The target is a DUF302 domain-containing protein from Anaeramoeba flamelloides, possibly just one domain of it.

Target sequence: MFKIITIDGTLTETVEKVIELMKNHKFGPLTKVDFQKVIKTKIDKDIGKVYEIGFCNAGFAHQIITINTTFSPLLPCNVSFYELNNKTTVSFINVEKHFAFVEDPEITKIGIKVNKIFDSVIDELQNN

Starting minibinder sequence: GKEEIERTIKGMNKPEALSMLRYMLGQLLTQDDALEEAPDNPELAEATLQEIEPTADAIIAVKNS

Structure prediction before any mutation:
Amino acid sequence: MFKIITIDGTLTETVEKVIELMKNHKFGPLTKVDFQKVIKTKIDKDIGKVYEIGFCNAGFAHQIITINTTFSPLLPCNVSFYELNNKTTVSFINVEKHFAFVEDPEITKIGIKVNKIFDSVIDELQNN
Amino acid sequence: GKEEIERTIKGMNKPEALSMLRYMLGQLLTQDDALEEAPDNPELAEATLQEIEPTADAIIAVKNS
Repeated sequence: MFKIITIDGTLTETVEKVIELMKNHKFGPLTKVDFQKVIKTKIDKDIGKVYEIGFCNAGFAHQIITINTTFSPLLPCNVSFYELNNKTTVSFINVEKHFAFVEDPEITKIGIKVNKIFDSVIDELQNN
Repeated sequence: GKEEIERTIKGMNKPEALSMLRYMLGQLLTQDDALEEAPDNPELAEATLQEIEPTADAIIAVKNS
């Protein structure tokens, strides 16, 4: 379900790196959620440094919505971050598996393309 | 609840379990925000809030294991 890597650095440093790399592939940050802050506010508990970004590529989003407007809940593609022991773990949603739930072969083809992009970003993160 | 959460993450390593728990928490927070905007279903709103705390507790427990 997830493509998971752990790299050296703080959550903030890692978030900035991923945003920059994703922009090179035309994915922009559409949504940002600070889970630590939200959970502290709602139930007064500290789950630690946990953050999520919903990334969107407008071209792929347009293709998906053009196929069927009811597929918009497949978007954006989420990436989560958590910091532990001076390292940050980055978890990418497996987009092909996520899109398979709608059982549409054209949506699956888009998911495969997005997964290849995420694999490239993961390789860039691990080589730098 | 707690038993369902434990069943869901059974057999996962620490990074996998944390990723799944955060995914589940994100879904609950989205649903909670929607129910706050449309308060016509108080039973569903309370059930959603009741699942947030055990999911957060599981994240804390797995991080500390």

All the structures and effects on binding described here come from structure prediction, and none from a laboratory test.

The first design is Leu29Tyr/Asp32Asn, and its predicted effect on binding is detrimental. Both changes lie in the binder's second helix, one trading an aliphatic side chain for a larger aromatic ring and the other neutralizing a negative charge. Neither this design nor the starting one can be placed on the target with confidence, so there are no reliable contacts to explain the loss. The starting sequence is the incumbent, the best design so far, and it stays.

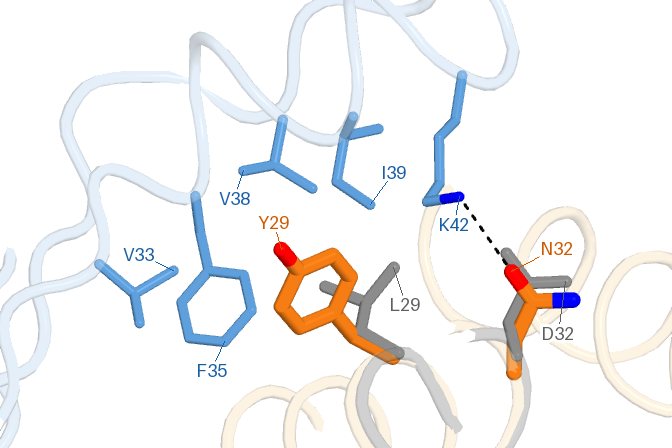
Leu29Tyr/Asp32Asn, with old side chains in gray, new ones in orange and target residues, including Phe35, Val38, Ile39 and Lys42, in blue. Throughout, dashed lines are the polar contacts of just the one model drawn; only those that persist from model to model count as bonds in the text.

Tyr23Trp, in the same helix, reduces predicted binding relative to the incumbent. Tryptophan keeps the position aromatic but is bulkier and lacks tyrosine's hydroxyl. With the binder's placement still uncertain, we cannot tell whether either difference matters, and Tyr23 is retained.

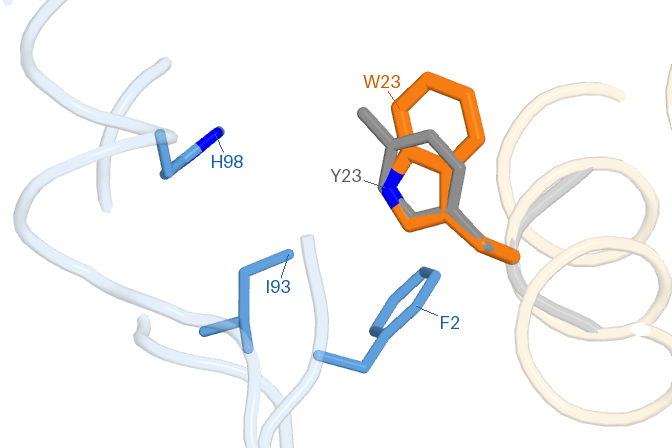
Tyr23Trp, shown with target residues Phe2, Ile93 and His98.

For Glu53Ser, the computed result is about level with the incumbent. This replaces a long acidic side chain in the binder's third helix with a short, neutral one. Neither version docks convincingly, so the tie says little about what the position could do in a formed interface. The change is not carried forward.

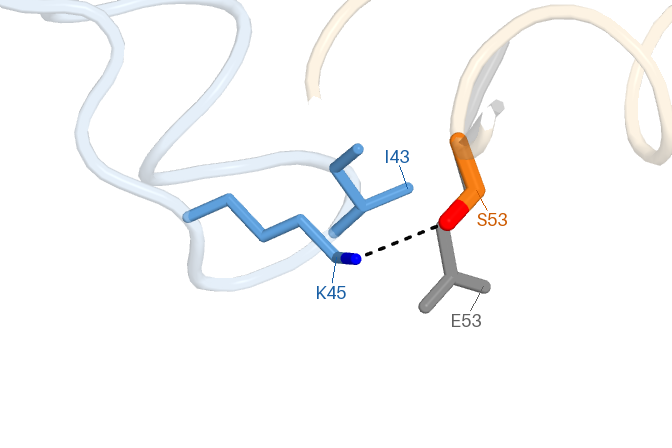
Glu53Ser, shown with target residues Ile43 and Lys45.

The modelled effect of Gly26Leu is unfavorable. Leucine generally suits a helix better than glycine does, but it also puts a sizeable side chain on the second helix where there was none. No dependable complex emerges to show whether that bulk is the trouble, and the glycine stays.

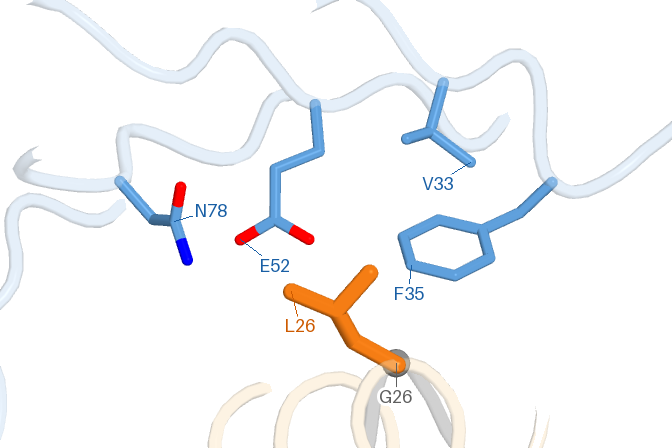
Gly26Leu, shown with target residues Val33, Phe35, Glu52 and Asn78.

Pro15Phe weakens predicted binding. Near the start of the second helix, it swaps a rigid proline, which is often comfortable in a first helical turn, for a large hydrophobic ring. The binding mode remains unresolved, so contacts offer no explanation, and the incumbent stands.

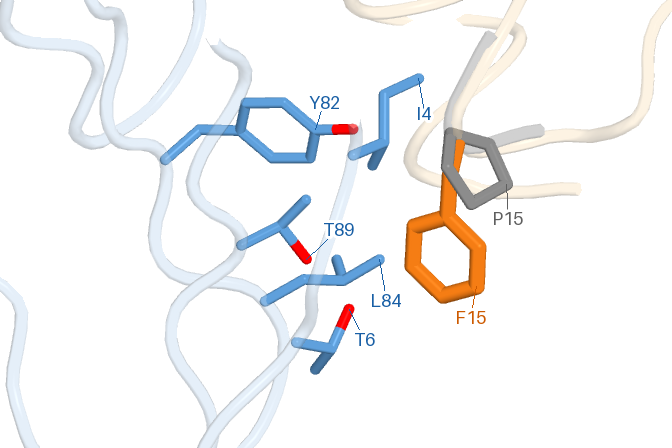
Pro15Phe, shown with target residues Ile4, Thr6, Tyr82, Leu84 and Thr89.

With Glu16Asp, the prediction is a loss against the incumbent. The binder keeps its negative charge here, on a side chain that is one methylene shorter and generally less suited to a helix. Either reach or helix stability could be involved, but the model is too uncertain to say. Glu16 is kept.

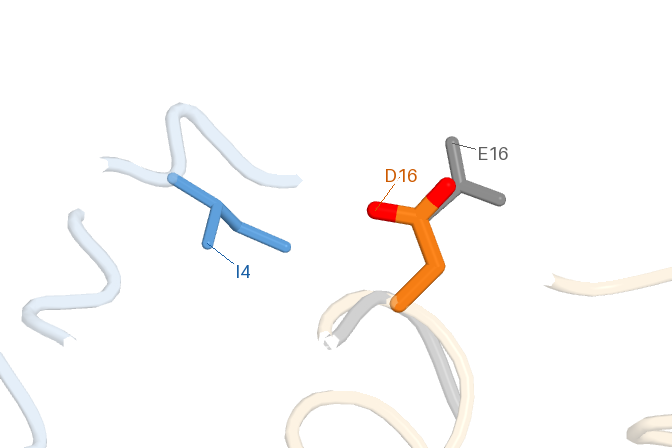
Glu16Asp, shown with target residue Ile4.

Leu18Lys/Leu29Phe has a detrimental effect on computed binding. Two leucines of the second helix are replaced, one by a charged side chain and the other by an aromatic one. Both designs with a ring at binder position 29 have now lost, but each carries a second change and neither has a trustworthy orientation on the target, so the ring cannot be singled out. Both leucines remain.

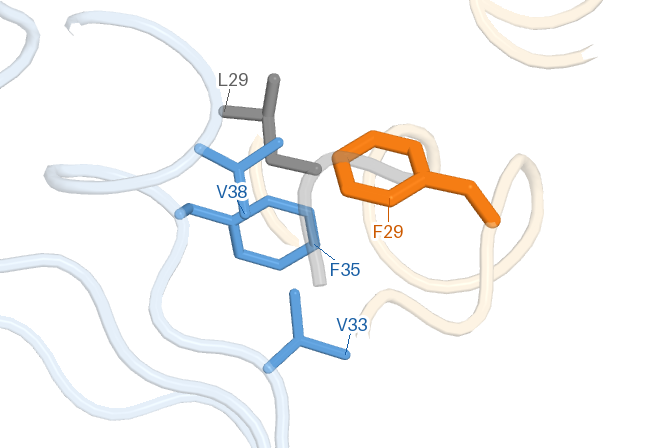
Leu29Phe, with the old binder laid onto the new pose and target residues Val33, Phe35 and Val38 drawn.

Ile52Lys lowers predicted binding relative to the incumbent. A branched hydrophobic residue in the third helix becomes a flexible, positively charged one. That could disturb the binder's own packing as easily as an interface, and there is no settled complex to distinguish the two. The change is dropped.

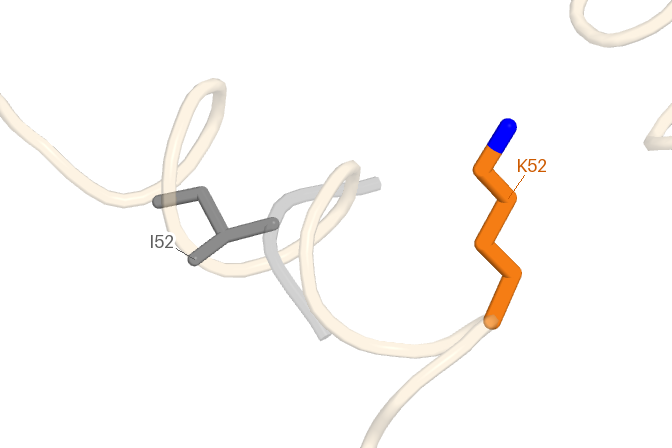
Ile52Lys, with the old binder laid onto the new pose and no target residue near enough to draw.

For Asp57Pro, modelled binding falls below that of the incumbent. Proline cannot donate a backbone hydrogen bond and tends to kink a helix, so it may distort the binder's third helix as well as removing a charge. This is an inference from chemistry alone, since the docking is again unreliable. Asp57 stays.

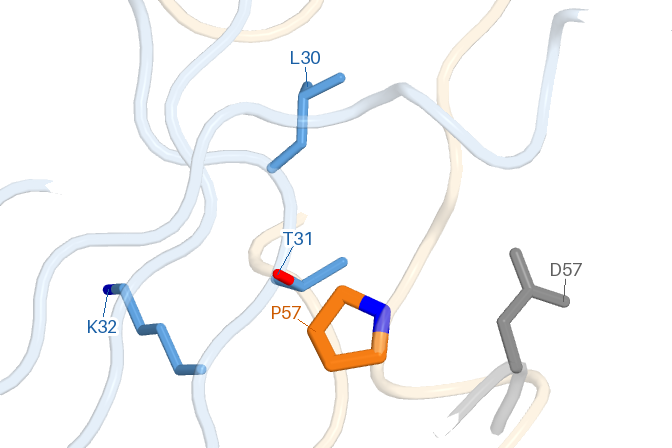
Asp57Pro, with the old binder laid onto the new pose and target residues Leu30, Thr31 and Lys32 drawn.

The predicted effect of Glu53Gln is unfavorable. Glutamine keeps the length of this third-helix side chain and removes its charge. It is tempting to blame the missing charge, but serine removes it too and comes out about even. With no firm contacts to go on, the difference is unexplained, and the incumbent is unchanged.

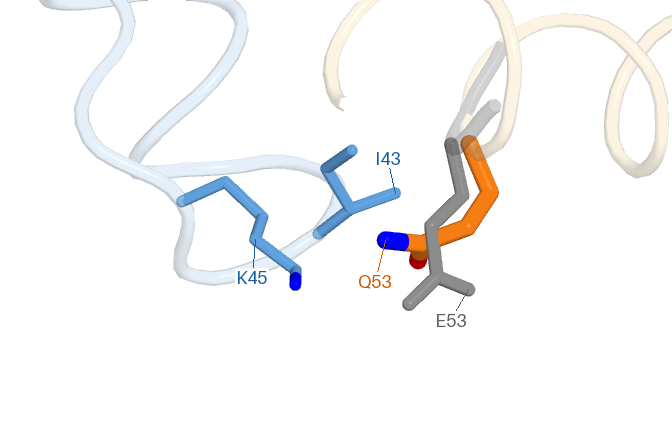
Glu53Gln, shown with target residues Ile43 and Lys45.

Arg22Met/Glu53Asp reduces computed binding. It puts a flexible hydrophobic side chain in place of an arginine in the second helix and shortens the acid in the third. The binder still finds no well-defined position on the target, and the loss cannot be divided between the two changes. Neither is kept.

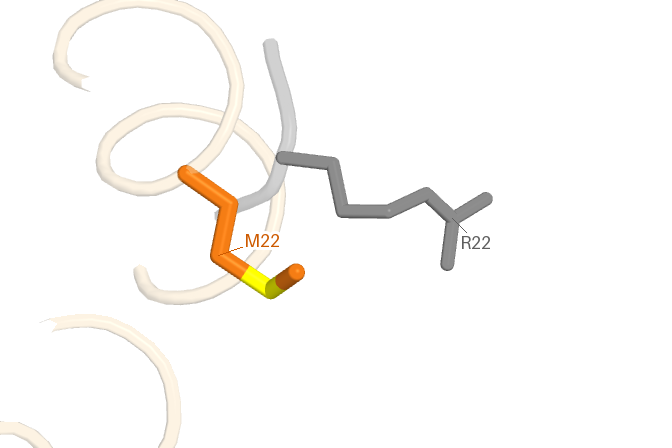
Arg22Met, with the old binder laid onto the new pose and no target residue near enough to draw.

For Arg22Ile, the predicted result is a large gain over the incumbent. Where the arginine version has no credible docking, there is now a defined complex, in which the binder's Ile22 packs against the target's Phe35, Val50 and Tyr82. Phe35 comes from a helix and the other two from strands, so the isoleucine sits on a largely hydrophobic patch where those elements meet.

A long, charged arginine would be costly to bury there, whereas isoleucine offers a compact nonpolar surface. Methionine is nonpolar too and gives no gain in the previous design, so either isoleucine's branched shape matters or the accompanying Glu53Asp masks a benefit. Because Arg22Ile is made alone, the credit is its own, and this design becomes the incumbent.

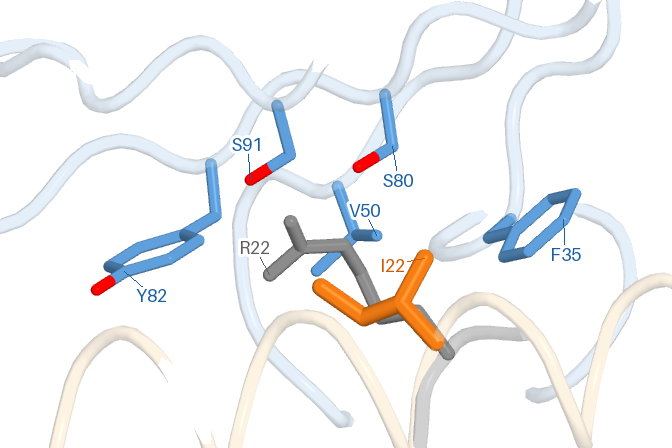
Arg22Ile, shown with target residues Phe35, Val50, Ser80, Tyr82 and Ser91.

On this new background, Lys14Pro/Glu53Ser is detrimental to predicted binding. The binder's Lys14, at the start of the second helix, only grazes the target's Tyr82 and Leu84, and proline makes no lasting contact at all. The binder's Glu53 lies against the target's Ile43 and Lys45 and forms a salt bridge with that lysine, while serine manages only a hydrogen bond to it. Both positions give something up, and a proline directly before Pro15 may also constrain the backbone awkwardly. This design cannot separate those costs, and the incumbent stays.

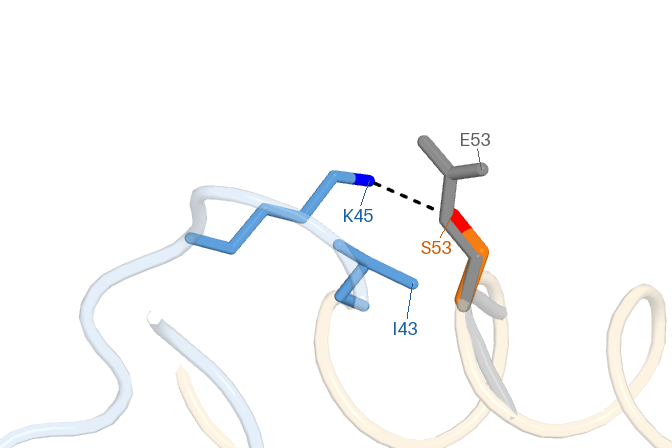
Glu53Ser, shown with target residues Ile43 and Lys45.

Pro15Glu/Pro54Asp improves modelled binding relative to the incumbent. The binder's Pro15 makes only glancing contact with the target's Ile4 and Tyr82. Glutamate packs against Ile4 and hydrogen bonds to Thr6, on the same target strand. That chemistry fits the spot, with methylenes to lie on the isoleucine and a carboxylate to accept a bond from the threonine, which the phenylalanine tried earlier could not do.

Binder position 54 has no persistent contact with the target as either proline or aspartate, though removing a proline could help the third helix. The new contacts make Glu15 the more visible explanation, but neither change is tested alone. Both are carried forward with Ile22 in the new incumbent.

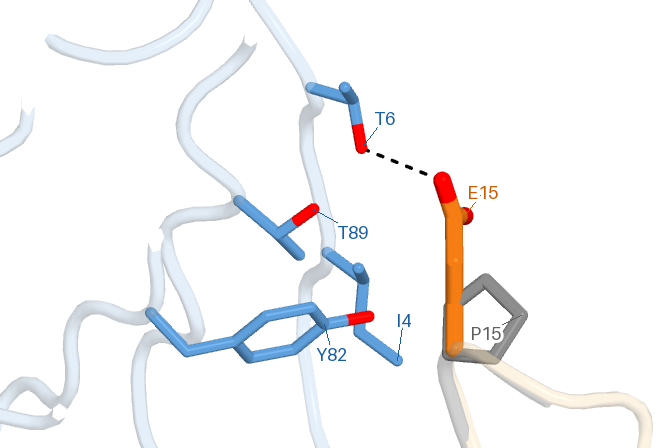
Pro15Glu, shown with target residues Ile4, Thr6, Tyr82 and Thr89.

For Ile52Val/Glu53Ser, predicted binding is roughly on a par with the incumbent. The binder's Ile52 just brushes the target's Ile39 and Ile43, and the smaller valine does the same. Ser53 again exchanges the glutamate's packing and salt bridge for a hydrogen bond to the target's Lys45. That salt bridge therefore looks dispensable, perhaps because a charge pair exposed to water gains little over a hydrogen bond. It also casts suspicion on Lys14Pro for the earlier loss, although the backgrounds differ and neither design isolates it. The incumbent is retained.

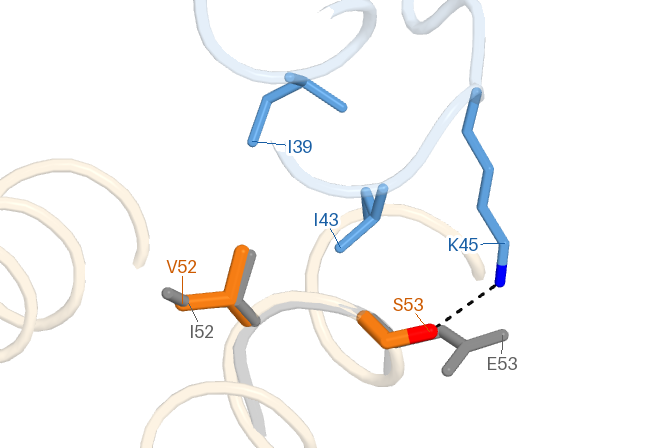
Ile52Val/Glu53Ser, shown with target residues Ile39, Ile43 and Lys45.

The computed effect of Leu18Trp/Gly26Val is strongly detrimental. Locally, both changes in the second helix add contact. The binder's Leu18 rests on the target's Tyr82, and tryptophan reaches Val50 as well. The binder's Gly26 scarcely meets the target's Phe35, and valine packs against it. Farther away, binder residues Ile52, Ile59 and Lys63 gain packing on the target's Ile43, Ile47 and Leu84, respectively.

But the binder's Ile22 loses its contact with Phe35, Glu15 loses its hydrogen bond to Thr6, and Glu16 comes away from Ile4. The likely reading is that extra bulk one turn to either side of Ile22 shifts the helix out of its seat, and the new contacts do not compensate. That would fit the earlier loss with Gly26Leu, though here the blame cannot be assigned to one change. Both are discarded.

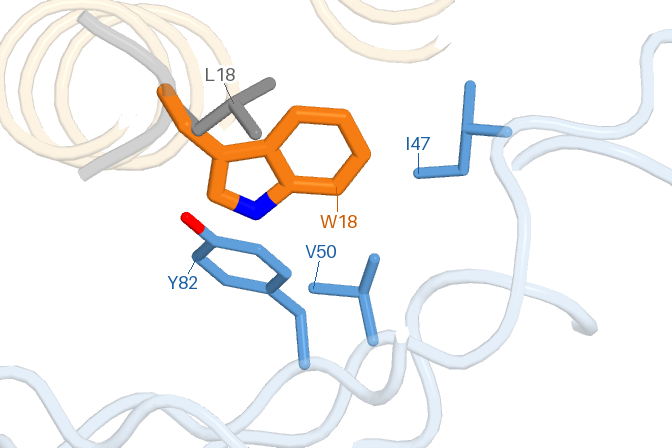
Leu18Trp, shown with target residues Ile47, Val50 and Tyr82.

The best design overall is Pro15Glu/Arg22Ile/Pro54Asp, which has a confidently modelled interface and is predicted to bind far better than the starting sequence.

Final sequence: GKEEIERTIKGMNKEEALSMLIYMLGQLLTQDDALEEAPDNPELAEATLQEIEDTADAIIAVKNS

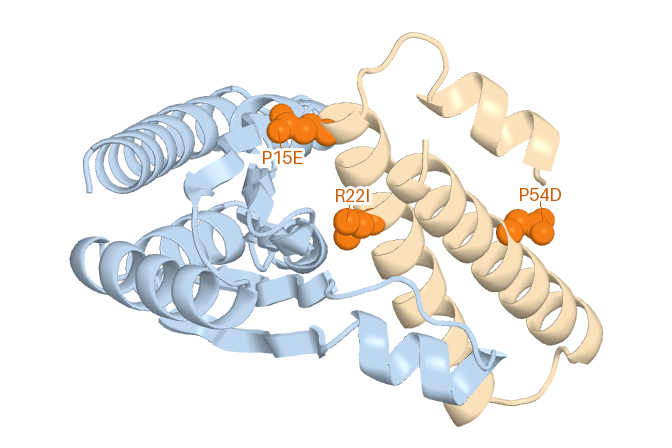
The final complex, with the target in pale blue, the binder in pale orange and the side chains that differ from the start as orange spheres.

What the predictions favor against this target is a helix that lays moderately sized hydrophobic side chains across its helix and strand surfaces. The best-supported choice is a compact, branched isoleucine at binder position 22, against the target's Phe35, Val50 and Tyr82. Around it, the binder's Leu18 covers Tyr82, Leu25 and Leu29 pack on the helix bearing Phe35 and Ile39, and Ser19, Met20 and Tyr23 gather around Phe2, with Tyr23 also reaching Ile93.

Toward the edges, the models favor polar side chains that pair with the target. The binder's Glu15 and Glu16 rest on Ile4, Glu15 hydrogen bonds to Thr6, and Ser19 hydrogen bonds to Ser91. Binder acids meet the target's lysines, Asp32 and Glu36 at Lys42, and Glu53 and Asp57 at Lys45, although serine appears able to stand in at position 53. The third helix also holds the target's loop, with Ile60 against Asp46 and Ile47, and Lys63 hydrogen bonded to the backbone of Ile47.

The predictions argue against arginine at binder position 22 and against enlarging positions 18 and 26 together. More tentatively, since the evidence comes from paired changes or uncertain complexes, they discourage proline at 14 or 57, lysine at 52, and larger aromatic side chains at 15, 23 or 29. They favor keeping Ile22 seated on its hydrophobic patch over adding contacts around it.